# Substitutions in a minibinder against a RimJ/RimL family N-acetyltransferase

The target was a RimJ/RimL family protein N-acetyltransferase from Sphingobacteriaceae.

Target sequence: MNRELQNIVRYGITLRLVEADDAAFILRLRNDETLGRHLSKTSASLEDQINWIQKYKERESRGEEYYFVAVGPENERWGTTRLSELNGSCFELGSWLFAKEAPNGAAIKADIIAKEVGFELLNFKCCTFNVRKENKKVLRYHLHYSPEKIAEDELNVFFQLSEANFLKARERFIKML

Starting binder sequence: LTPHERAKRALDFMISLFRRIPPAFFTIENLRRQIRYAKEFMAEARDPETYQQLKAMLENLERTLAEKEAAQ

Backbone model:
């Protein structure tokens, strides 16, 4: 595994790989999100989240997925982001969730870093991601990259983003970071 | 890239995409684009396995497009 992937410091934040002791933080982020997004039948327990992370570490060891915690300068946990489908030719971005106490811009910085990992460090030429139709703020943010809408189901719009369009949009964002 | 290498890369991309997003959810525009790519890269494929996999994907995409157009 590339050592740079274990701890990525850019734009004043750090992305580090998820570990089992992140389980409570991740569960809290997902529970805050779930009340507004899906009709959840039950909340996962802390034990379930730890077990999920252990299975994830197996996929990480094979280079199939990289799940990051975004942390501040004092190791404050601010949010997460995840790259998956790394065994294919087009990576997927997901699990982009940020705590309300995170500073403004932290979520965008983390998203940019995740795209840099996939496009530049791992040399992918495209990625996919989905956005809830109801999440207008997040939708507007992603539309700045000029992604292609490739699919839609009842709750989500699915996008494909080229490396070229990422690089073009990032030039504008870098001037503001 | 050679034509054969382009066809194999296109096949890998399509396999990855279809696994994550069923073609039934594709926009009509994306279905038409994927159909054009499948036909283009079938013409460039140099091995029977790549050709047959692209052909199977093309048939699936054409069926899906016809179903979506019929439902309009």
């Amino acid at each position: 595994m590339n050592r740079e992937l274990q701890n990525i410091v850019r734009y004043g934040i750090t992305l580090r790989l998820v570990e089992a002791d992140d389980a409570a933080f991740i569960l809290r982020l997902r529970n805050d999100e779930t009340l507004g997004r899906h009709l959840s039948k039950t909340s996962a327990s802390l034990e379930d989240q730890i077990n999920w992370i252990q299975k994830y570490k197996e996929r990480e060891s094979r280079g199939e997925e990289y799940y990051f915690v975004a942390v501040g300068p004092e190791n404050e946990r601010w949010g997460t982001t995840r790259l998956s489908e790394l065994n294919g030719s087009c990576f997927e971005l997901g699990s982009w969730l940020f705590a309300k106490e995170a500073p403004n811009g932290a979520a965008i910085k983390a998203d940019i870093i995740a795209k840099e990992v996939g496009f530049e460090l791992l040399n992918f030429k495209c990625c996919t991601f989905n956005v809830r139709k109801e999440n207008k703020k997040v939708l507007r943010y992603h539309l700045h990259y000029s992604p292609e809408k490739i699919a839609e189901d009842e709750l989500n719009v699915f996008f494909q983003l080229s490396e070229a369009n990422f690089l073009k949009a990032r030039e504008r964002f870098i001037k503001m970071l | 890239l050679t034509p054969h290498e382009r066809a194999k890369r296109a096949l890998d991309f399509m396999i990855s995409l279809f696994r994550r997003i069923p073609p039934a959810f594709f926009t009509i525009e994306n279905l038409r684009r994927q159909i054009r790519y499948a036909k283009e890269f079938m013409a460039e494929a140099r091995d029977p396995e790549t050709y047959q996999q692209l052909k199977a994907m093309l048939e699936n995409l054409e069926r899906t497009l016809a179903e979506k157009e019929a439902a309009q």

All structures and changes in binding described here came from computation, not from experiment.

## The binder's first two helices

The first design combined F13H in helix 1 with Q52E in helix 3 and was expected to be a weaker binder than the starting sequence, which remained the reference. F13 had rested against target C90, C126 and Q160. The smaller, more polar histidine kept C90 and hydrogen-bonded to Q160 but lost C126, and the binder's N30 exchanged a hydrogen bond to the target I150 backbone for one to E148. Position 52 made no lasting contact in either form, and the effects of the two substitutions could not be separated.

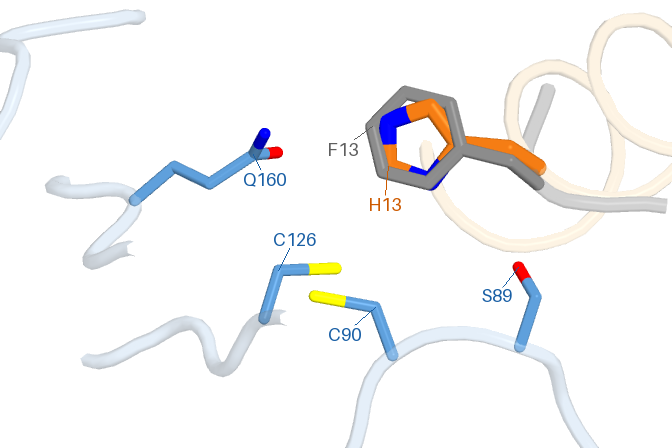
F13H beside target S89, C90, C126 and Q160, with the old side chain in gray, the new one in orange and target residues in blue. Throughout, dashed lines are the polar contacts of just the one model drawn; the text goes by what most predictions agree on, which may be fewer bonds.

N30G, in helix 2, gave an expected stronger binder and became the reference. The asparagine had lain against target I150 and hydrogen-bonded to its backbone, whereas glycine only grazed I150 and E148. The binder shifted: its R9 engaged target G88 and S89, while R19 lost a salt bridge to target E85 and R20 a hydrogen bond to target T128. Removing the side chain probably let the binder settle into a more favorable position.

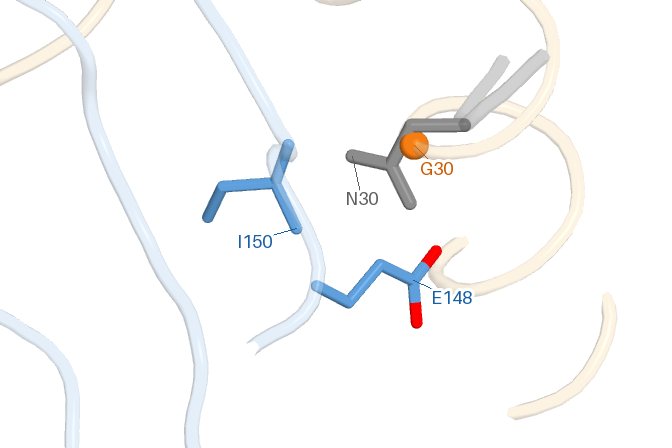
N30G beside target E148 and I150.

Pairing D12S in helix 1 with E29R in helix 2 produced what was expected to be a weaker binder, and neither was kept. Before and after, position 12 only brushed target N87 and G88, and position 29 only brushed target E148. Arginine formed no salt bridge with that glutamate, and the contacts did not explain the decline.

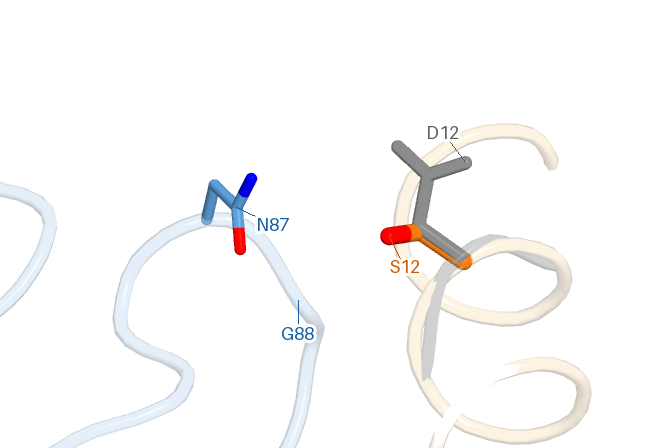
D12S beside target N87 and G88.

The design carrying E29Q and the helix 3 substitution Q53R was expected to be a stronger binder, and both entered the reference. Position 29 stayed marginal to target E148 and position 53 had no persistent contact, but the binder's Q34 gained a hydrogen bond to target Q160. Less negative charge near E148 may have helped, although the preceding design had also removed that charge without benefit. Neither substitution could be credited alone.

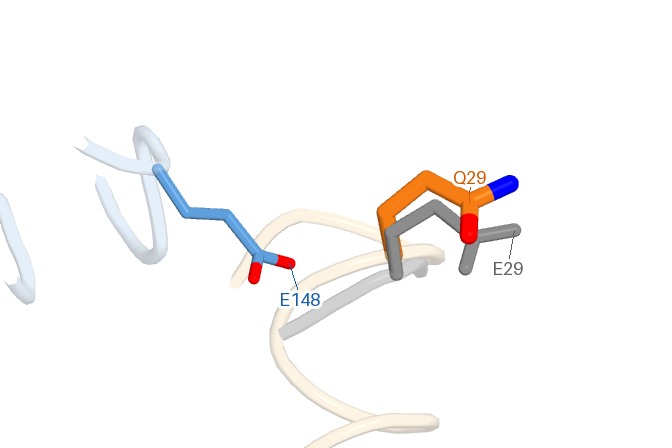
E29Q beside target E148.

## The binder's loop and its flanking helices

With T27L in the loop and Q34M in helix 2, the design was expected to be a much weaker binder and was dropped. Leucine preserved the threonine's contacts with target K149 and I150, including the main-chain hydrogen bond to I150. Methionine, however, could not reproduce the glutamine's hydrogen bond to target Q160, and the binder's I21 lost contact with target A151. A new bond from the binder's Q29 to the target K149 backbone did not compensate. The missing Q160 bond was a plausible cause, though T27L may have contributed.

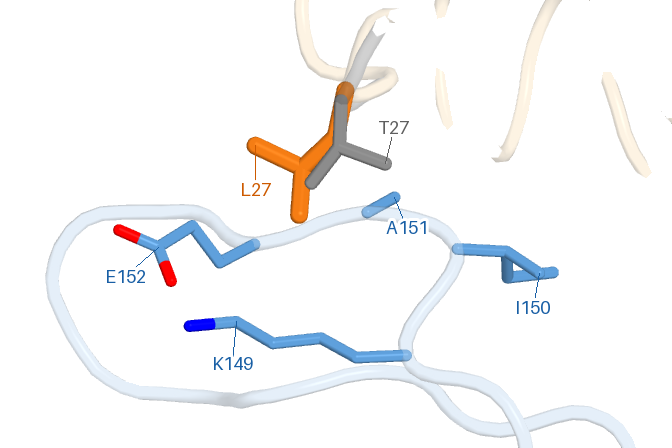
T27L beside target K149, I150, A151 and E152.

S16N, in helix 1, was expected to make a far weaker binder and was not retained. The serine had hydrogen-bonded to target E85, and with asparagine the binder could no longer be placed reliably. Asparagine can also donate hydrogen bonds, so the site probably depended on the short reach and small size of serine.

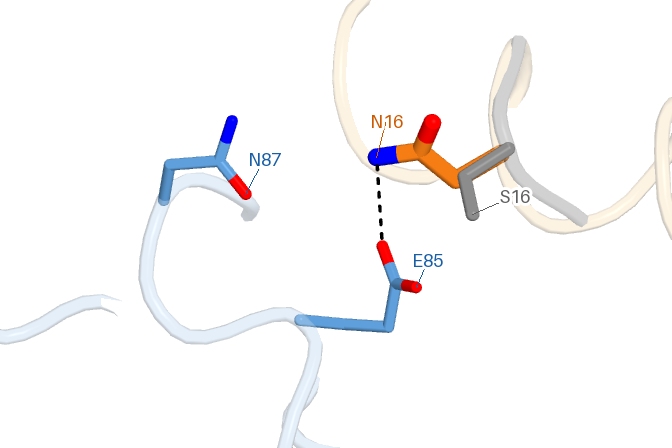
S16N beside target E85 and N87.

D12P together with the loop substitution F26Y yielded an expected much weaker binder, leaving the reference unchanged. D12 had been peripheral to target N87 and G88, while F26 had lain against target I150 and A151. No dependable complex emerged for the variant. Proline could have distorted helix 1, or the tyrosine hydroxyl could have fitted poorly in a nonpolar contact.

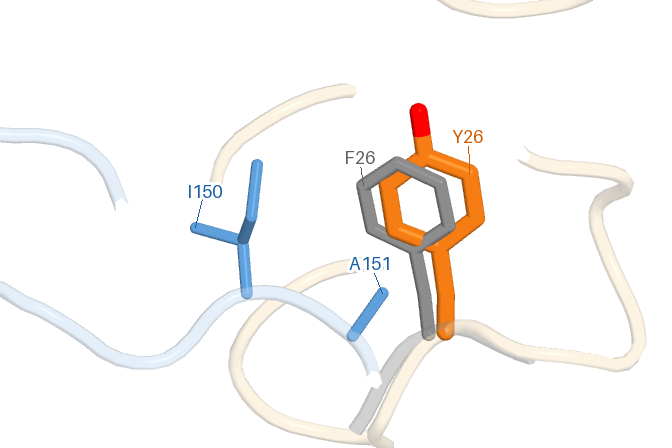
F26Y beside target I150 and A151.

A design with F25R in the loop and Q34Y in helix 2 was expected to be a weaker binder and was set aside. Arginine kept the main-chain hydrogen bond to target E152 and the contact with D153, adding a salt bridge to the latter. Tyrosine maintained the hydrogen bond to target Q160 and reached I150, while the binder's I21 lost target A151. The added contacts thus brought no net benefit, perhaps because an exposed salt bridge gains little over hydration.

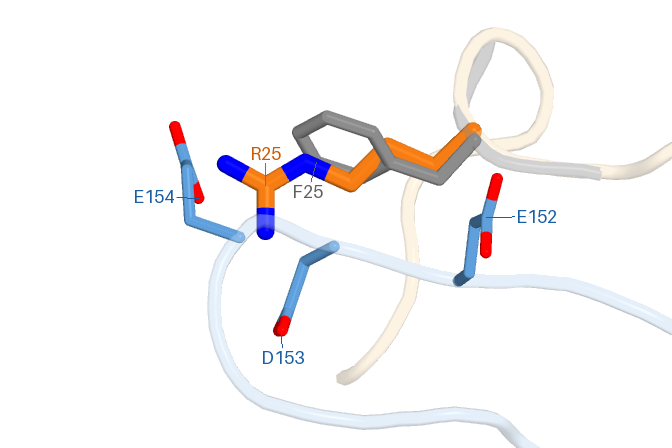
F25R beside target E152, D153 and E154.

G30E was expected to result in a much weaker binder, so glycine stayed. The glycine had sat at the edge of contact with target E148 and I150, and the glutamate variant had no trustworthy binding mode. Together with N30G, this suggested little room for a side chain here, with repulsion from E148 a possible further cost.

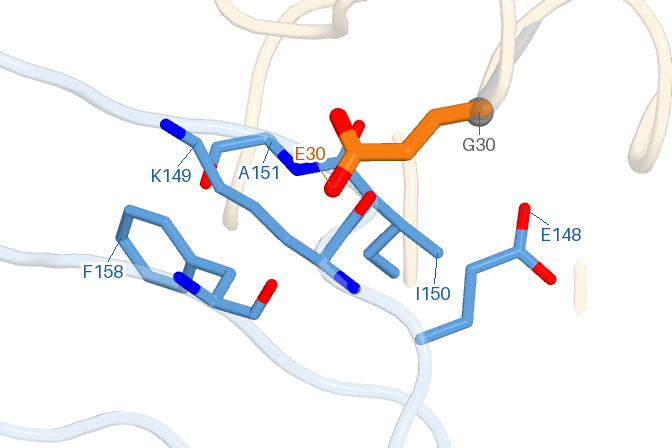
G30E, with the variant laid onto the earlier design's pose, beside target E148, I150 and F158.

## Aromatic positions in the interface

Q34Y on its own was expected to give a stronger binder and was adopted as the reference. Like the glutamine, tyrosine hydrogen-bonded to target Q160, and its ring added nonpolar contact with I150. The binder's T27 gained a hydrogen bond to the target I150 backbone, although I21 again lost target A151. Tyrosine apparently suited a surface with polar and nonpolar groups side by side. This result also pointed to F25R as the liability in the earlier pair.

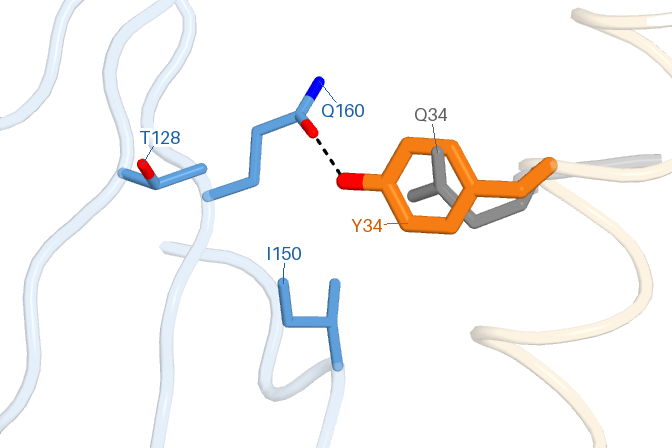
Q34Y beside target T128, I150 and Q160.

The helix 1 substitution F13L made for an expected far weaker binder and was discarded. In the reference, the phenylalanine covered target G88, S89, C90 and T128, whereas the leucine variant could not be positioned with confidence. Hydrophobicity alone was evidently insufficient, and a flat ring may fit this surface better than a branched side chain.

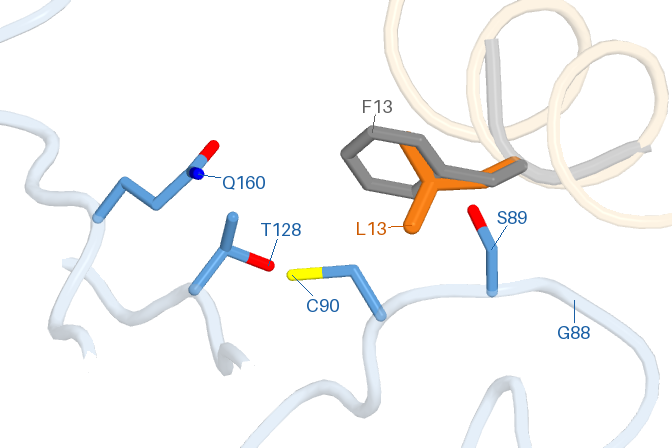
F13L, with the variant laid onto the earlier design's pose, beside target G88, S89, C90, T128 and Q160.

After Y37R in helix 2, the design was expected to be a much weaker binder, and the tyrosine was retained. It had hydrogen-bonded to target S89, but arginine found no stable partner. The binder's R9 also lost its packing against target S89, and T27 lost its recently gained bond to the target I150 backbone. The rigid ring may have held a hydrogen-bonding group in place as the flexible arginine could not.

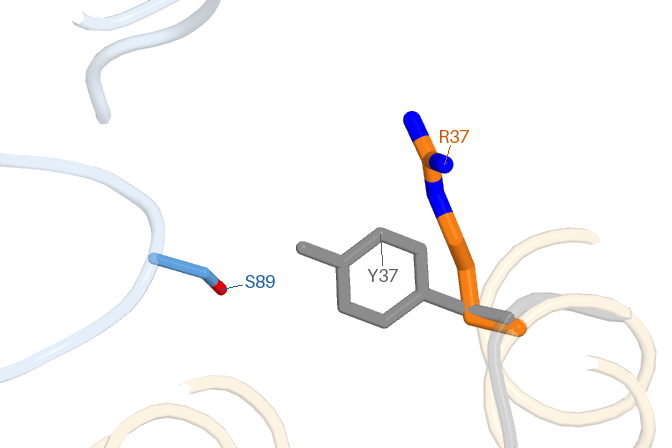
Y37R beside target S89.

A much weaker binder was expected from the loop substitution F25G, which was not carried forward. The main-chain hydrogen bond to target E152 survived and the binder's I21 regained target A151, but the side-chain contact with target D153 disappeared. Glycine may also have loosened the loop. Since arginine had kept the D153 contact and still appeared unfavorable, the aromatic ring itself probably mattered.

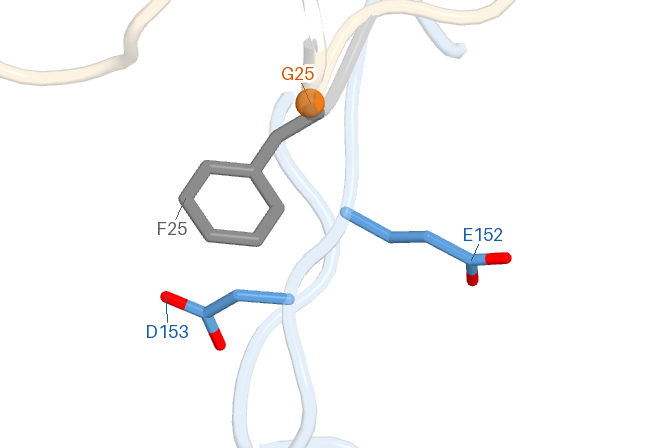
F25G beside target E152 and D153.

## Helix 1 and the target segment from E85 to E92

D12E and R20F, both in helix 1, were together expected to produce a far weaker binder and were rejected. D12 had made only glancing contact with target N87 and G88, while R20 had formed a salt bridge with target E92. The variant's placement was uncertain. Replacing that charge pair with a nonpolar ring was the likelier cause, though R20F was not tested alone.

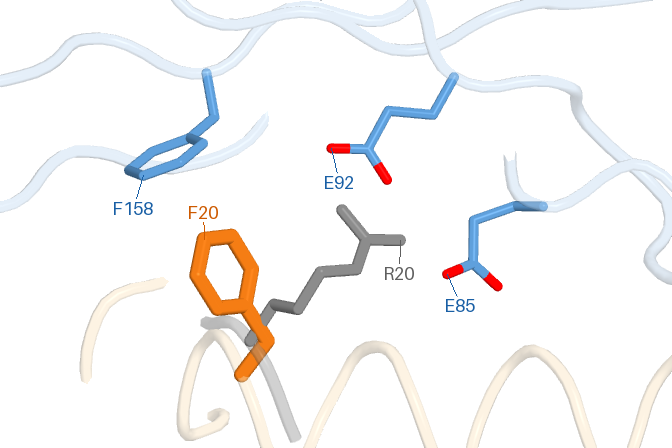
R20F beside target E85, E92 and F158.

The combination of R9E in helix 1 and Y34F in helix 2 was expected to be a much weaker binder and did not replace the reference. R9 had hydrogen-bonded to the backbone of target L86, G88 and S89 and lain along G88 and S89, while Y34 had touched target I150 and bonded to Q160. No reliable complex was obtained. Glutamate cannot donate side-chain hydrogen bonds to backbone carbonyls and phenylalanine lacks the hydroxyl, so either change could have been responsible.

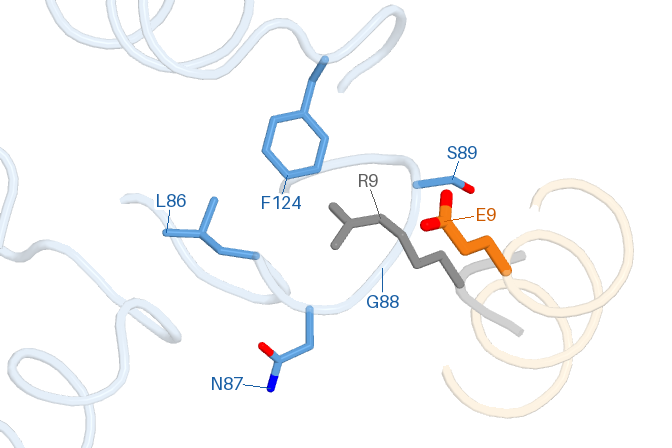
R9E beside target L86, N87, G88, S89 and F124.

F13H, this time with R33L in helix 2, was expected to form a stronger binder, and the pair joined the reference. Histidine kept the phenylalanine's contacts with target G88, S89 and C90 but not T128. Leucine gave up the arginine's salt bridge to target E148 and only skimmed E148, I150 and Q160. The binder's Y37 moved its hydrogen bond from target S89 to Q160, and Y34 lost contact with target I150. These contacts did not clearly explain the gain, and neither substitution was isolated. The contrast with the first design suggested that the effect of F13H depended on the pose or the accompanying changes.

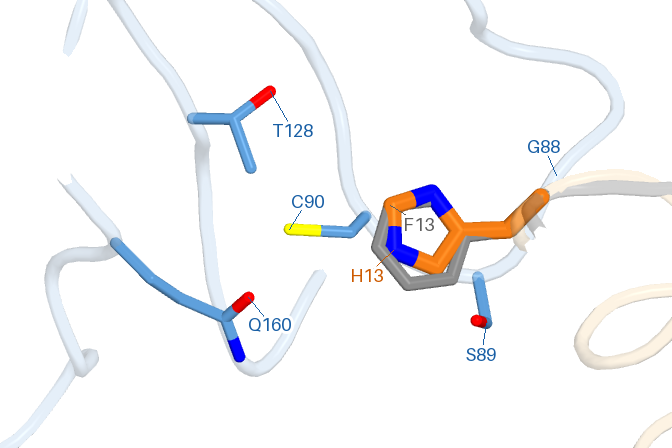
F13H beside target G88, S89, C90, T128 and Q160.

R9S with the loop substitution F26A was expected to leave a much weaker binder, and neither was taken up. R9 had gripped the target loop at L86, G88 and S89, and F26 had covered target I150 and A151. With both side chains shortened, no credible binding mode remained. Serine was probably too short to replace the arginine and alanine too small to replace the ring, but their individual costs were unresolved.

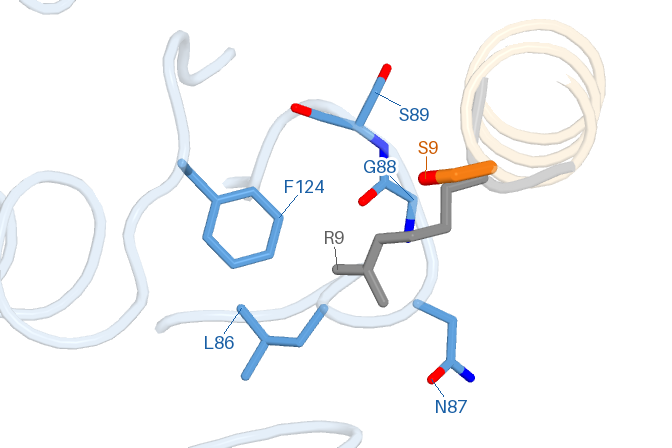
R9S beside target L86, N87, G88, S89 and F124.

## The complete interface

The best design carried F13H, E29Q, N30G, R33L, Q34Y and Q53R. It was expected to be a much stronger binder than the starting sequence, and its interface was predicted with confidence.

Final binder sequence: LTPHERAKRALDHMISLFRRIPPAFFTIQGLRLYIRYAKEFMAEARDPETYQRLKAMLENLERTLAEKEAAQ

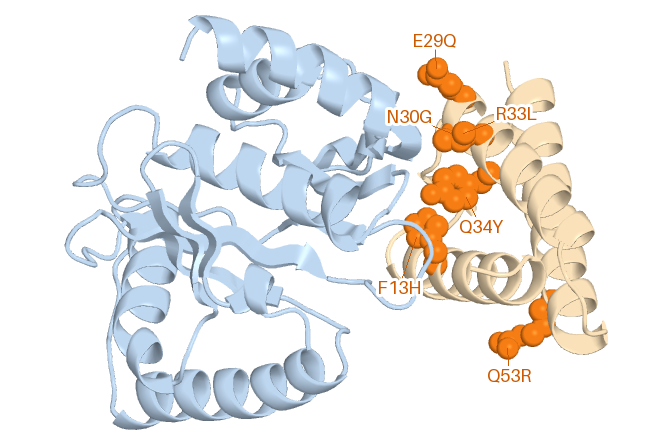
The whole final complex, with the target in pale blue, the binder in pale orange and side chains that differ from the start as orange spheres.

Along the target's E85 to E92 segment, the predictions favored a small hydroxyl at binder position 16 for E85 and a flat ring at position 13 over G88 to C90, either phenylalanine or, in the final context, histidine. They also supported arginine at position 9 for the loop backbone and at position 20 for E92, although both were changed only in paired substitutions.

On the target's K149 to E152 stretch, the predictions favored main-chain hydrogen bonds from binder F25 and T27, with phenylalanine at position 25 and, less certainly, at position 26 against I150 and A151. Binder I21 supplied a nonpolar contact with target F158. Helix 2 fared best with glycine at position 30 and with tyrosines at positions 34 and 37, both bonded to target Q160.

The predictions argued against asparagine or glutamate at binder position 30, asparagine at 16, leucine at 13, and loss of the rings at 25 or 37. Salt bridges were a poor guide on their own: a design that added one to target D153 was expected to be a weaker binder, and one that gave up the bridge to target E148 a stronger one.